Mutating a minibinder against a cytoplasmic protein from an Acidobacteriota bacterium

Target, possibly one domain of the full protein: MAADPVEVDPKHYVVEFENDRVRVLRVKFGPHEKSVMHAHPEGISVSLTGRDMKFTLPNGRMRHLLGRAGDVVWYEAHEHLAENLSAQPYESIHIELKK

Starting binder: NSKNLSEEEKAERIEEYMVSSLRRWAEKNGLKDSSKVVYELSDIIKGLAKILAKEGYSDDDEEVLDKIAQILIEEYAKANQ

Structure prediction before any mutation:
């Protein structure tokens, strides 16, 4: 069982809405904040701010994600640790697809 | 009804529903120019509609679409205060 971000990292991941088709998370990272390692099912991320994030995978590989407010990105299910590399807060809406 | 629609047609219907929902939420939030609000959020709506259609959602998922539209309007309103 992969770690649910709402349970393991409630500072950064809060449920805003849930039904039998989706769970919508409000995602907030202050400057330079890191999450704990957690897992997301398949979902869609909508950036409300600019994004300058580093994702670290369980095997230690890292990905640098740059983006703009309004970016809409689909993600397959994955596990990661997220870090806000910016001096500015990051905020997004993440839509988990229950299908 | 929607059984034989292409992904593009499903996305178009989702987008149309979301635009209507955005206008309703904009009015409820006291935003005077709903056409401007829809225009400024149009890229987000198009991106969402395309992905949602591909992933098996439709304009029948009204609660989902209304909630997303509500969130986007509330964020728009905060940014314009």
């Amino acid at each position: 069982m992969a770690a649910d971000p709402v349970e393991v990292d409630p500072k950064h991941y809060v449920v805003e809405f849930e039904n039998d088709r989706v769970r919508v998370l409000r995602v907030k990272f202050g400057p330079h904040e890191k999450s704990v390692m957690h897992a997301h099912p398949e979902g869609i991320s909508v950036s409300l701010t600019g994004r300058d994030m580093k994702f670290t995978l369980p095997n230690g590989r890292m990905r640098h994600l740059l983006g703009r407010a309004g970016d809409v990105v689909w993600y397959e299910a994955h596990e990661h640790l997220a870090e806000n590399l910016s001096a500015q807060p990051y905020e997004s809406i993440h839509i988990e697809l229950k299908k | 009804n929607s059984k034989n629609l292409s992904e593009e047609e499903k996305a178009e219907r989702i987008e149309e529903y979301m635009v209507s929902s955005l206008r309703r939420w904009a009015e409820k939030n006291g935003l005077k120019d709903s056409s401007k609000v829809v225009y400024e959020l149009s890229d987000i709506i198009k991106g969402l509609a395309k992905i949602l259609a591909k992933e098996g959602y439709s304009d029948d998922d009204e609660e989902v679409l209304d909630k997303i539209a509500q969130i986007l309007i509330e964020e728009y309103a905060k940014a314009n205060q």

All structures and outcomes here come from computer prediction rather than measurement, and real binding may differ.

1. Problem: What does V64A do in the binder's third helix? Solution: It scores above the starting design and becomes the current lead. Val64 rests against Val22 on a target strand, and alanine keeps that contact with a smaller side chain. No new contact explains the gain, though less bulk may let the helix sit more comfortably.

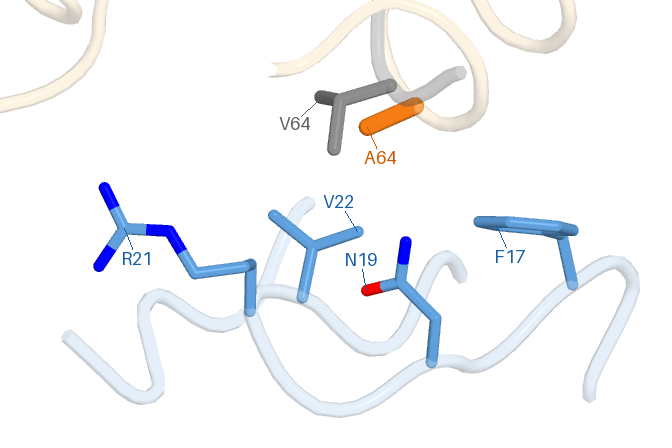
V64A near target Phe17, Asn19, Arg21 and Val22, with the old side chain gray, the new one orange and target residues blue, as in all close-ups. Only one of the repeated predictions is pictured each time, with dashes for its possible hydrogen bonds; some don't hold up in repeat predictions, and the text doesn't count them.

2. Problem: Next door, how does E63Q fare, trading an acid for its amide? Solution: It scores far below the current lead and is dropped. Glu63 lies against target Phe17 and hydrogen-bonds to Asn19 in a target loop. Glutamine keeps the packing but loses the bond, perhaps because a neutral amide is a weaker acceptor than a carboxylate.

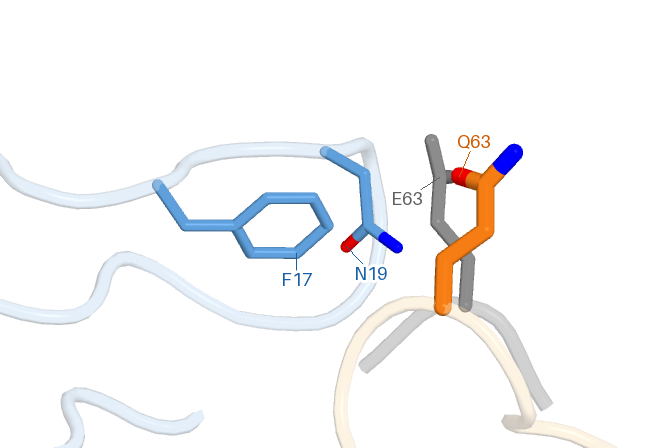
E63Q beside target Phe17 and Asn19.

3. Problem: What follows from L48G in the second helix? Solution: The variant scores well below the current lead, which stays. The binder's Leu48 covers Ile44, Val46 and Val72 on the target's strands, whereas glycine only grazes target Trp74. The binder shifts, and its Ile44, Ile51 and Leu52 also lose contacts. Leucine probably anchors this hydrophobic cluster, and glycine may weaken the helix too.

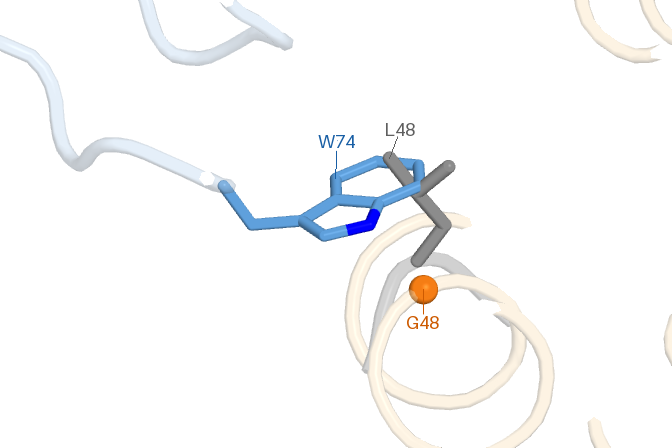
L48G near target Trp74, with the old binder overlaid on the new pose.

4. Problem: What happens when E63K reverses a charge in the third helix? Solution: It scores far below the current lead and is set aside. Lysine hardly reaches target Phe17 or Asn19, so both the packing and the hydrogen bond go. Its amine cannot accept a hydrogen bond as glutamate can.

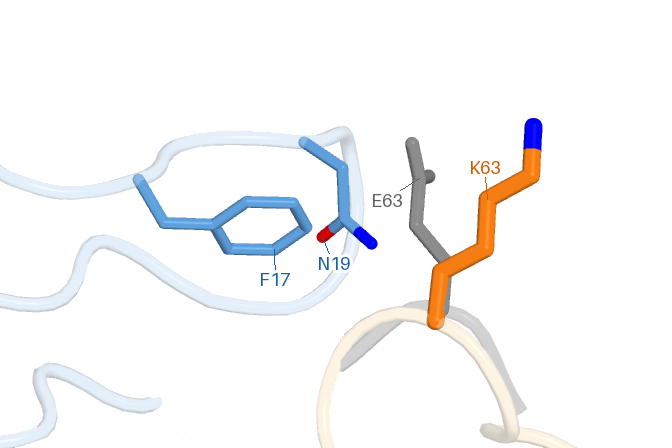
E63K with target Phe17 and Asn19.

5. Problem: How does L52F change things in the second helix? Solution: It scores above the current lead, and V64A/L52F goes forward. Leu52 touches only Ile44 on the target, while phenylalanine also reaches target Ile95 and Leu97. Elsewhere, binder Ile44, Ile68 and Glu75 gain packing against target Val46, Val24 and Arg26, respectively. The larger ring seems to fill a hydrophobic space that leucine leaves partly open.

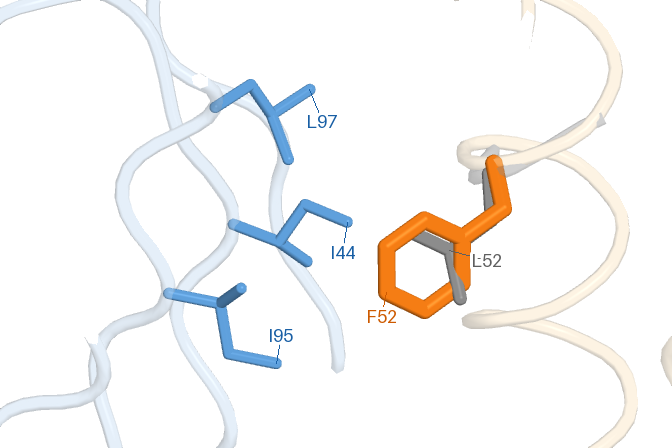
L52F among target Ile44, Ile95 and Leu97.

6. Problem: What is the effect of Y57N, in the loop between the second and third helices? Solution: It scores a long way below the current lead and is not kept. Tyr57 packs against target Arg21, Leu97 and Lys99, and hydrogen-bonds to the backbone of Arg21, Lys98 and Lys99. Asparagine holds no lasting contact, probably being too short and polar for this spot. The binder moves, with its second helix gaining contacts to target Leu97 and Arg21 but losing those to Val46 and Gly70.

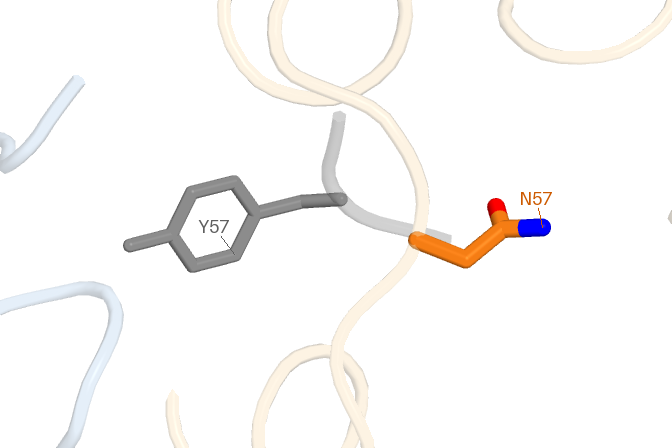
Y57N, with the old binder overlaid on the new pose and no target residue near enough to draw.

7. Problem: How does E63D compare, keeping the charge on a shorter side chain? Solution: It scores far below the current lead, so glutamate stays. Aspartate only brushes target Phe17 and Asn19, and binder Ile44 loses target Val46. Negative charge alone is apparently insufficient without the reach of glutamate's extra carbon.

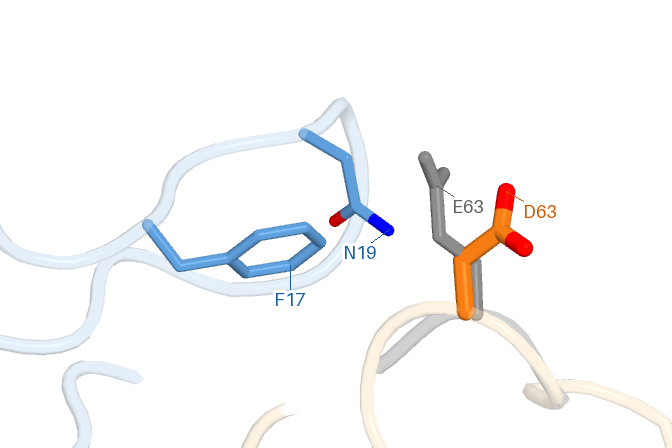
E63D next to target Phe17 and Asn19.

8. Problem: What does the hydrophobic mutation E63L do at the same position? Solution: It scores well below the current lead and is discarded. The prediction settles on no reliable arrangement of the complex, so the new contacts cannot be read. Leucine's side chain could not, in any case, reproduce the hydrogen bond to target Asn19.

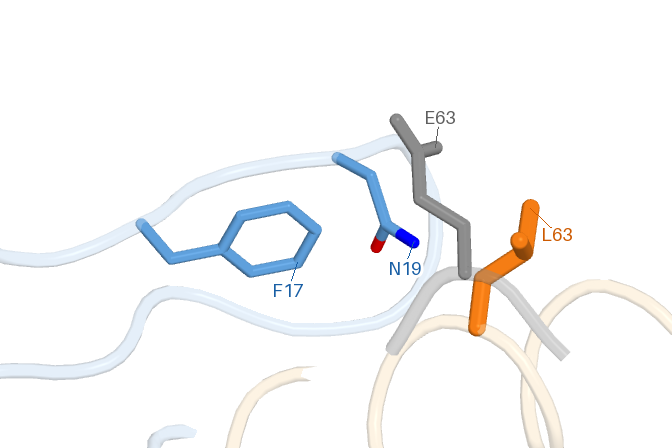
E63L shown with target Phe17 and Asn19.

9. Problem: How does the third helix respond to A64W? Solution: The design scores far below the current lead, and alanine remains. Tryptophan keeps the contact with target Val22 and adds Phe17. However, binder Phe52 loses target Leu97, binder Glu55 loses target Trp74, and the backbone hydrogen bond between binder Gly56 and target Arg21 breaks. The bulky ring may prop the surfaces apart, consistent with alanine outscoring valine here.

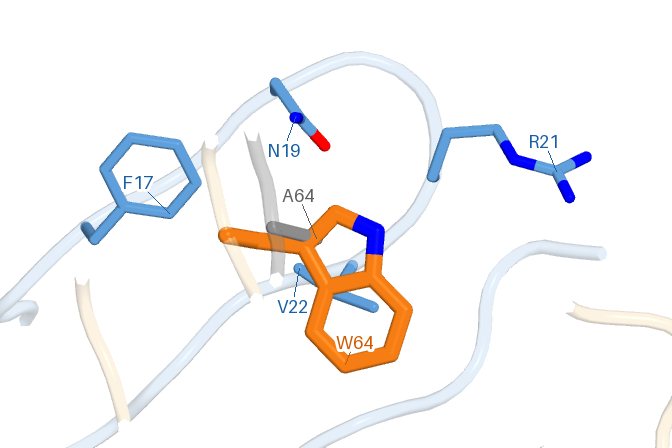
A64W near target Phe17, Asn19, Arg21 and Val22.

10. Problem: What comes of Y57F, which removes a hydroxyl from the loop? Solution: It scores far below the current lead and is dropped. Phenylalanine retains neither tyrosine's hydrogen bonds nor its packing. Binder Asp60 now bonds to target Asn19 but also nears the like-charged Asp20, while binder Leu48, Phe52 and Glu55 lose target Val72, Leu97 and Trp74. A rigid ring may need the hydroxyl to seat it here.

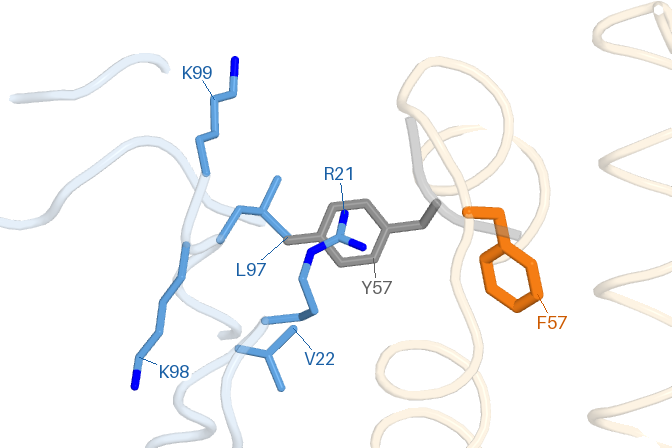
Y57F with target Arg21, Val22, Leu97, Lys98 and Lys99.

11. Problem: Where does E55D, late in the second helix, leave the design? Solution: It scores well below the current lead and goes no further. Glu55 lies against target Trp74, Leu97 and Lys99 and forms a salt bridge with Lys99, although it is close to the target's acidic Glu42. Aspartate gives all this up and merely skims target Arg21. Binder Leu48 and Phe52 also lose packing, and Asp60 again approaches target Asp20. The shorter side chain probably cannot cover this patch.

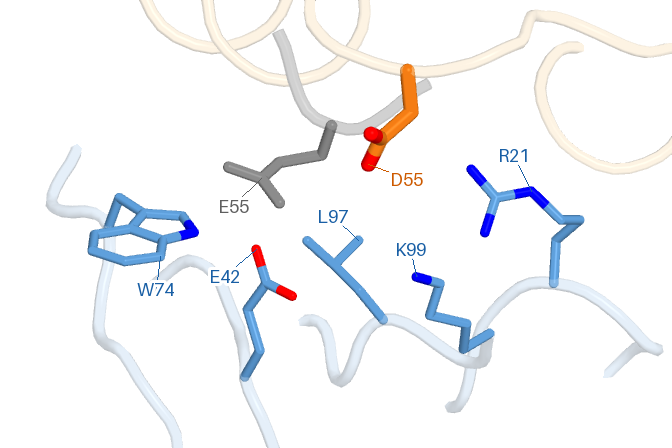
E55D with target Arg21, Glu42, Trp74, Leu97 and Lys99.

12. Problem: What does the charge reversal E75R do farther along the third helix? Solution: It scores far below the current lead, which is retained. Glu75 forms a salt bridge with target Arg26, packs against it and target Leu48, and sits near the like-charged Glu91. Arginine keeps the Leu48 contact and pairs with Glu91 instead. Binder Ile71 gains target Glu16, but binder Ile68 loses target Val24. The two salt bridges do not appear interchangeable, possibly because the new one brings a positive charge near Arg26.

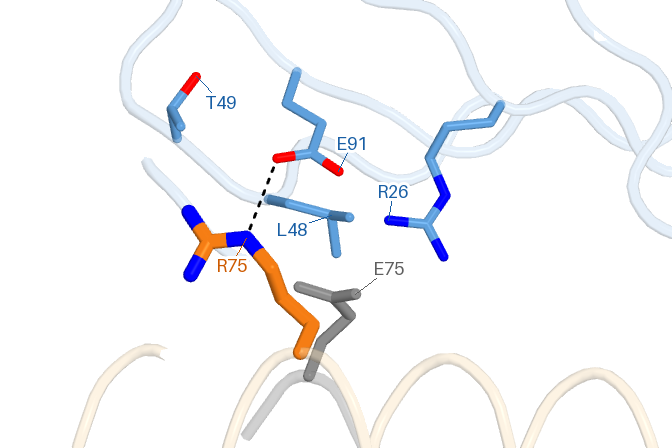
E75R near target Arg26, Leu48, Thr49 and Glu91.

13. Problem: What happens when E63A trims a side chain to a methyl group? Solution: The result scores far below the current lead and is left behind. Alanine scarcely meets target Phe17 or Asn19. Binder Ile44, Leu48 and Ile68 also lose target Val46, Val72 and Val24, suggesting that Glu63 helps position the wider interface.

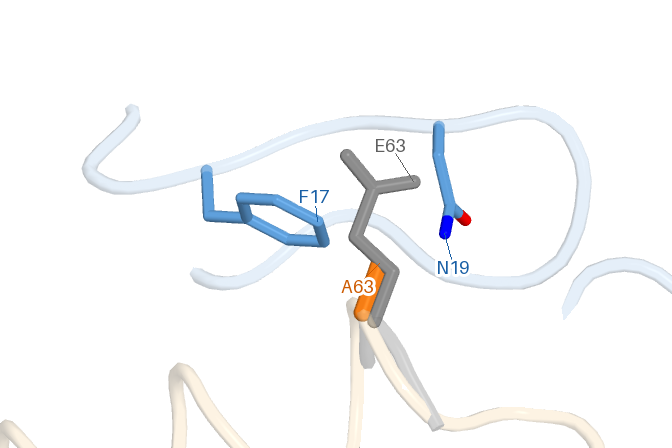
E63A alongside target Phe17 and Asn19.

14. Problem: How does Y76F fare in the third helix? Solution: It scores far below the current lead, so tyrosine stays. Tyr76 makes only glancing contact with target Leu48 and Gly70, and phenylalanine just grazes that same Leu48. The binder's own Leu48 loses target Val72. These small changes do not explain so large a drop.

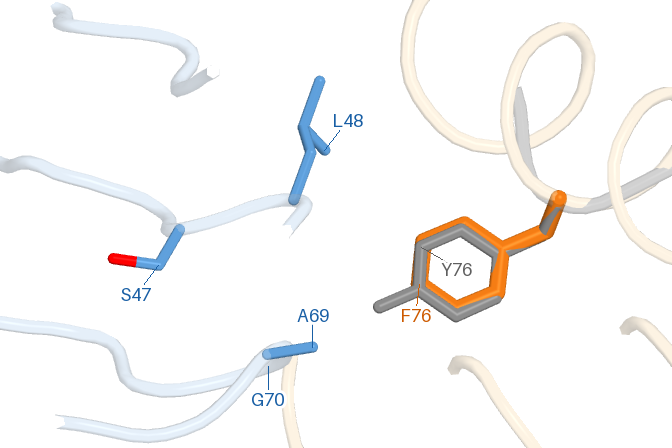
Y76F near target Ser47, Leu48, Ala69 and Gly70.

15. Problem: What is the result of I68W, midway along the third helix? Solution: It scores a long way below the current lead and is not adopted. Ile68 fits against Val24 and Ile95 on the target's strands. Tryptophan yields no dependable placement of the binder, plausibly because it is too large for that space.

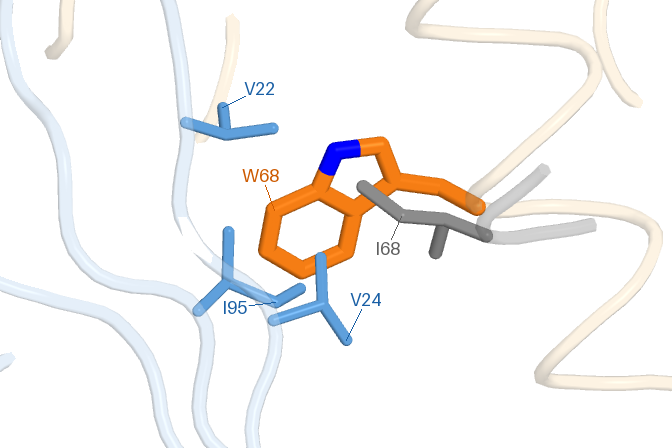
I68W with target Val22, Val24 and Ile95, the variant overlaid on the earlier design's pose.

16. Problem: What does I44F do in the binder's second helix? Solution: It scores about level with the current lead, which stays in place. Binder Ile44 contacts target Val46, Gly70 and Val72, and phenylalanine keeps the first two. Binder Ile51 picks up Val72, while binder Ile68 and Glu75 lose packing against target Val24 and Arg26. The position seems to tolerate a ring without profiting from it.

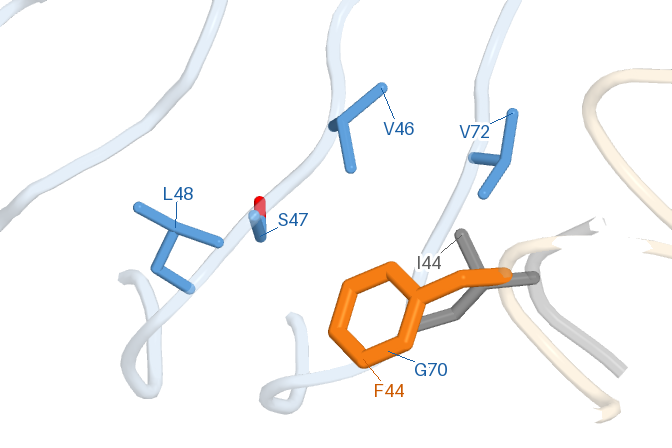
I44F near target Val46, Ser47, Leu48, Gly70 and Val72.

17. Problem: How does the small polar side chain of E63T compare? Solution: It scores well below the current lead and is dropped. Threonine packs against target Phe17 but makes no hydrogen bond to Asn19, and binder Glu75 stops packing against target Arg26. As with glutamine, touching Phe17 seems insufficient on its own.

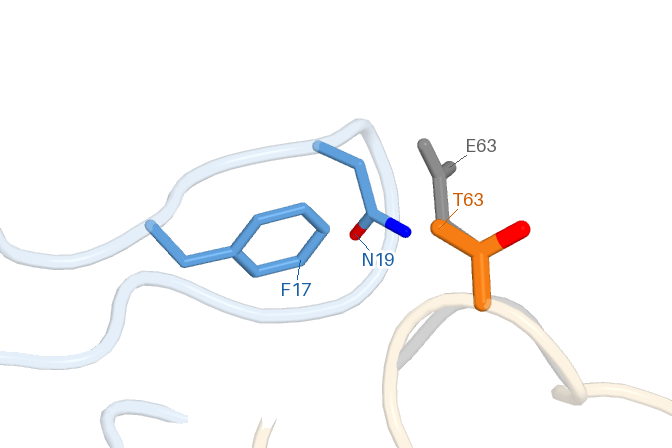
E63T beside target Phe17 and Asn19.

18. Problem: What happens with Y57M in the loop? Solution: It scores roughly the same as the current lead and does not replace it. Methionine trades tyrosine's hydrogen bonds and packing for a contact with target Val22. Binder Asp61 gains packing against target Arg21, but binder Glu55 loses its salt bridge to target Lys99, and binder Lys78 nears the like-charged target Arg26. Tyrosine's hydrogen bonds are thus dispensable in the prediction, perhaps because flexible methionine finds a hydrophobic foothold that asparagine and phenylalanine miss.

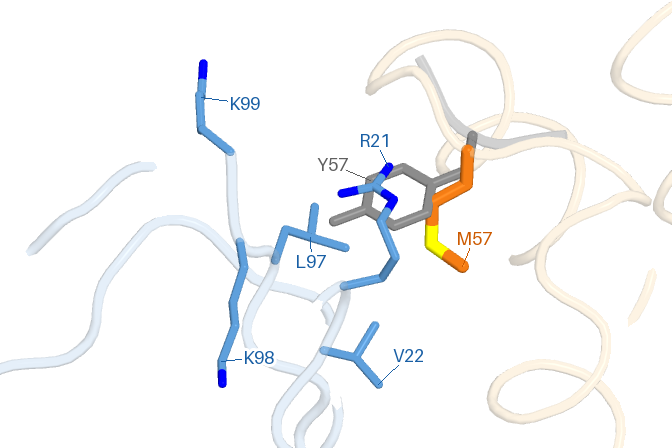
Y57M with target Arg21, Val22, Leu97, Lys98 and Lys99.

19. Problem: What does E55W do late in the second helix? Solution: It scores above the current lead and takes its place. Tryptophan keeps glutamate's packing against target Trp74, Leu97 and Lys99. It gives up the salt bridge to Lys99 but also removes the like-charge pairing with target Glu42. The gain comes despite binder Ile68 and Glu75 losing packing against target Val24 and Arg26. Taken with aspartate's result, this suggests that covering the patch matters more than carrying a negative charge.

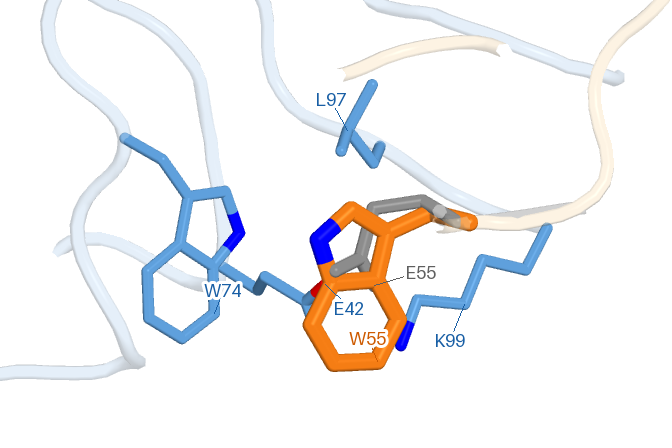
E55W among target Glu42, Trp74, Leu97 and Lys99.

The best design overall is V64A/L52F/E55W, which scores far above the starting design and has a confidently predicted interface.

Its sequence: NSKNLSEEEKAERIEEYMVSSLRRWAEKNGLKDSSKVVYELSDIIKGLAKIFAKWGYSDDDEEALDKIAQILIEEYAKANQ

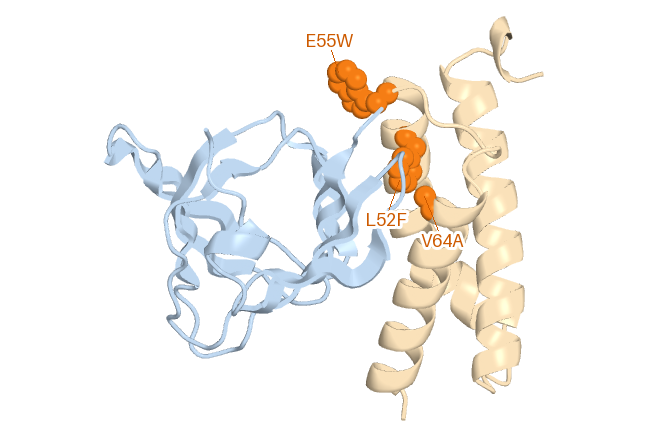
The whole final complex, with the target pale blue, the binder pale orange and the side chains that differ from the start as orange spheres.

The predictions favor a binder that covers the target's hydrophobic strands and makes polar contacts with the neighboring loops. In the second helix, they favor Leu48 over target Ile44, Val46 and Val72, Phe52 reaching target Ile95 and Leu97, and Trp55 against target Trp74, Leu97 and Lys99. Binder position 44 accepts isoleucine or phenylalanine. In the binder's loop, position 57 suits tyrosine, bonded to the target backbone, or about equally methionine, against target Val22.

In the third helix, the predictions favor a small side chain at 64 facing target Val22, isoleucine at 68 against target Ile95, and glutamate at 75 paired with target Arg26. Glu63 outscores all six replacements by a wide margin, probably because it combines packing on target Phe17 with a hydrogen bond to Asn19. Tyr76 is also preferred to phenylalanine, for reasons that remain unclear.

For predicted binding, the binder changes to avoid are glycine at 48, aspartate at 55, asparagine or phenylalanine at 57, tryptophan at 64 or 68, arginine at 75 and any of the tested replacements for Glu63. Added bulk is favored at 52 and 55, where the target appears to have room for it.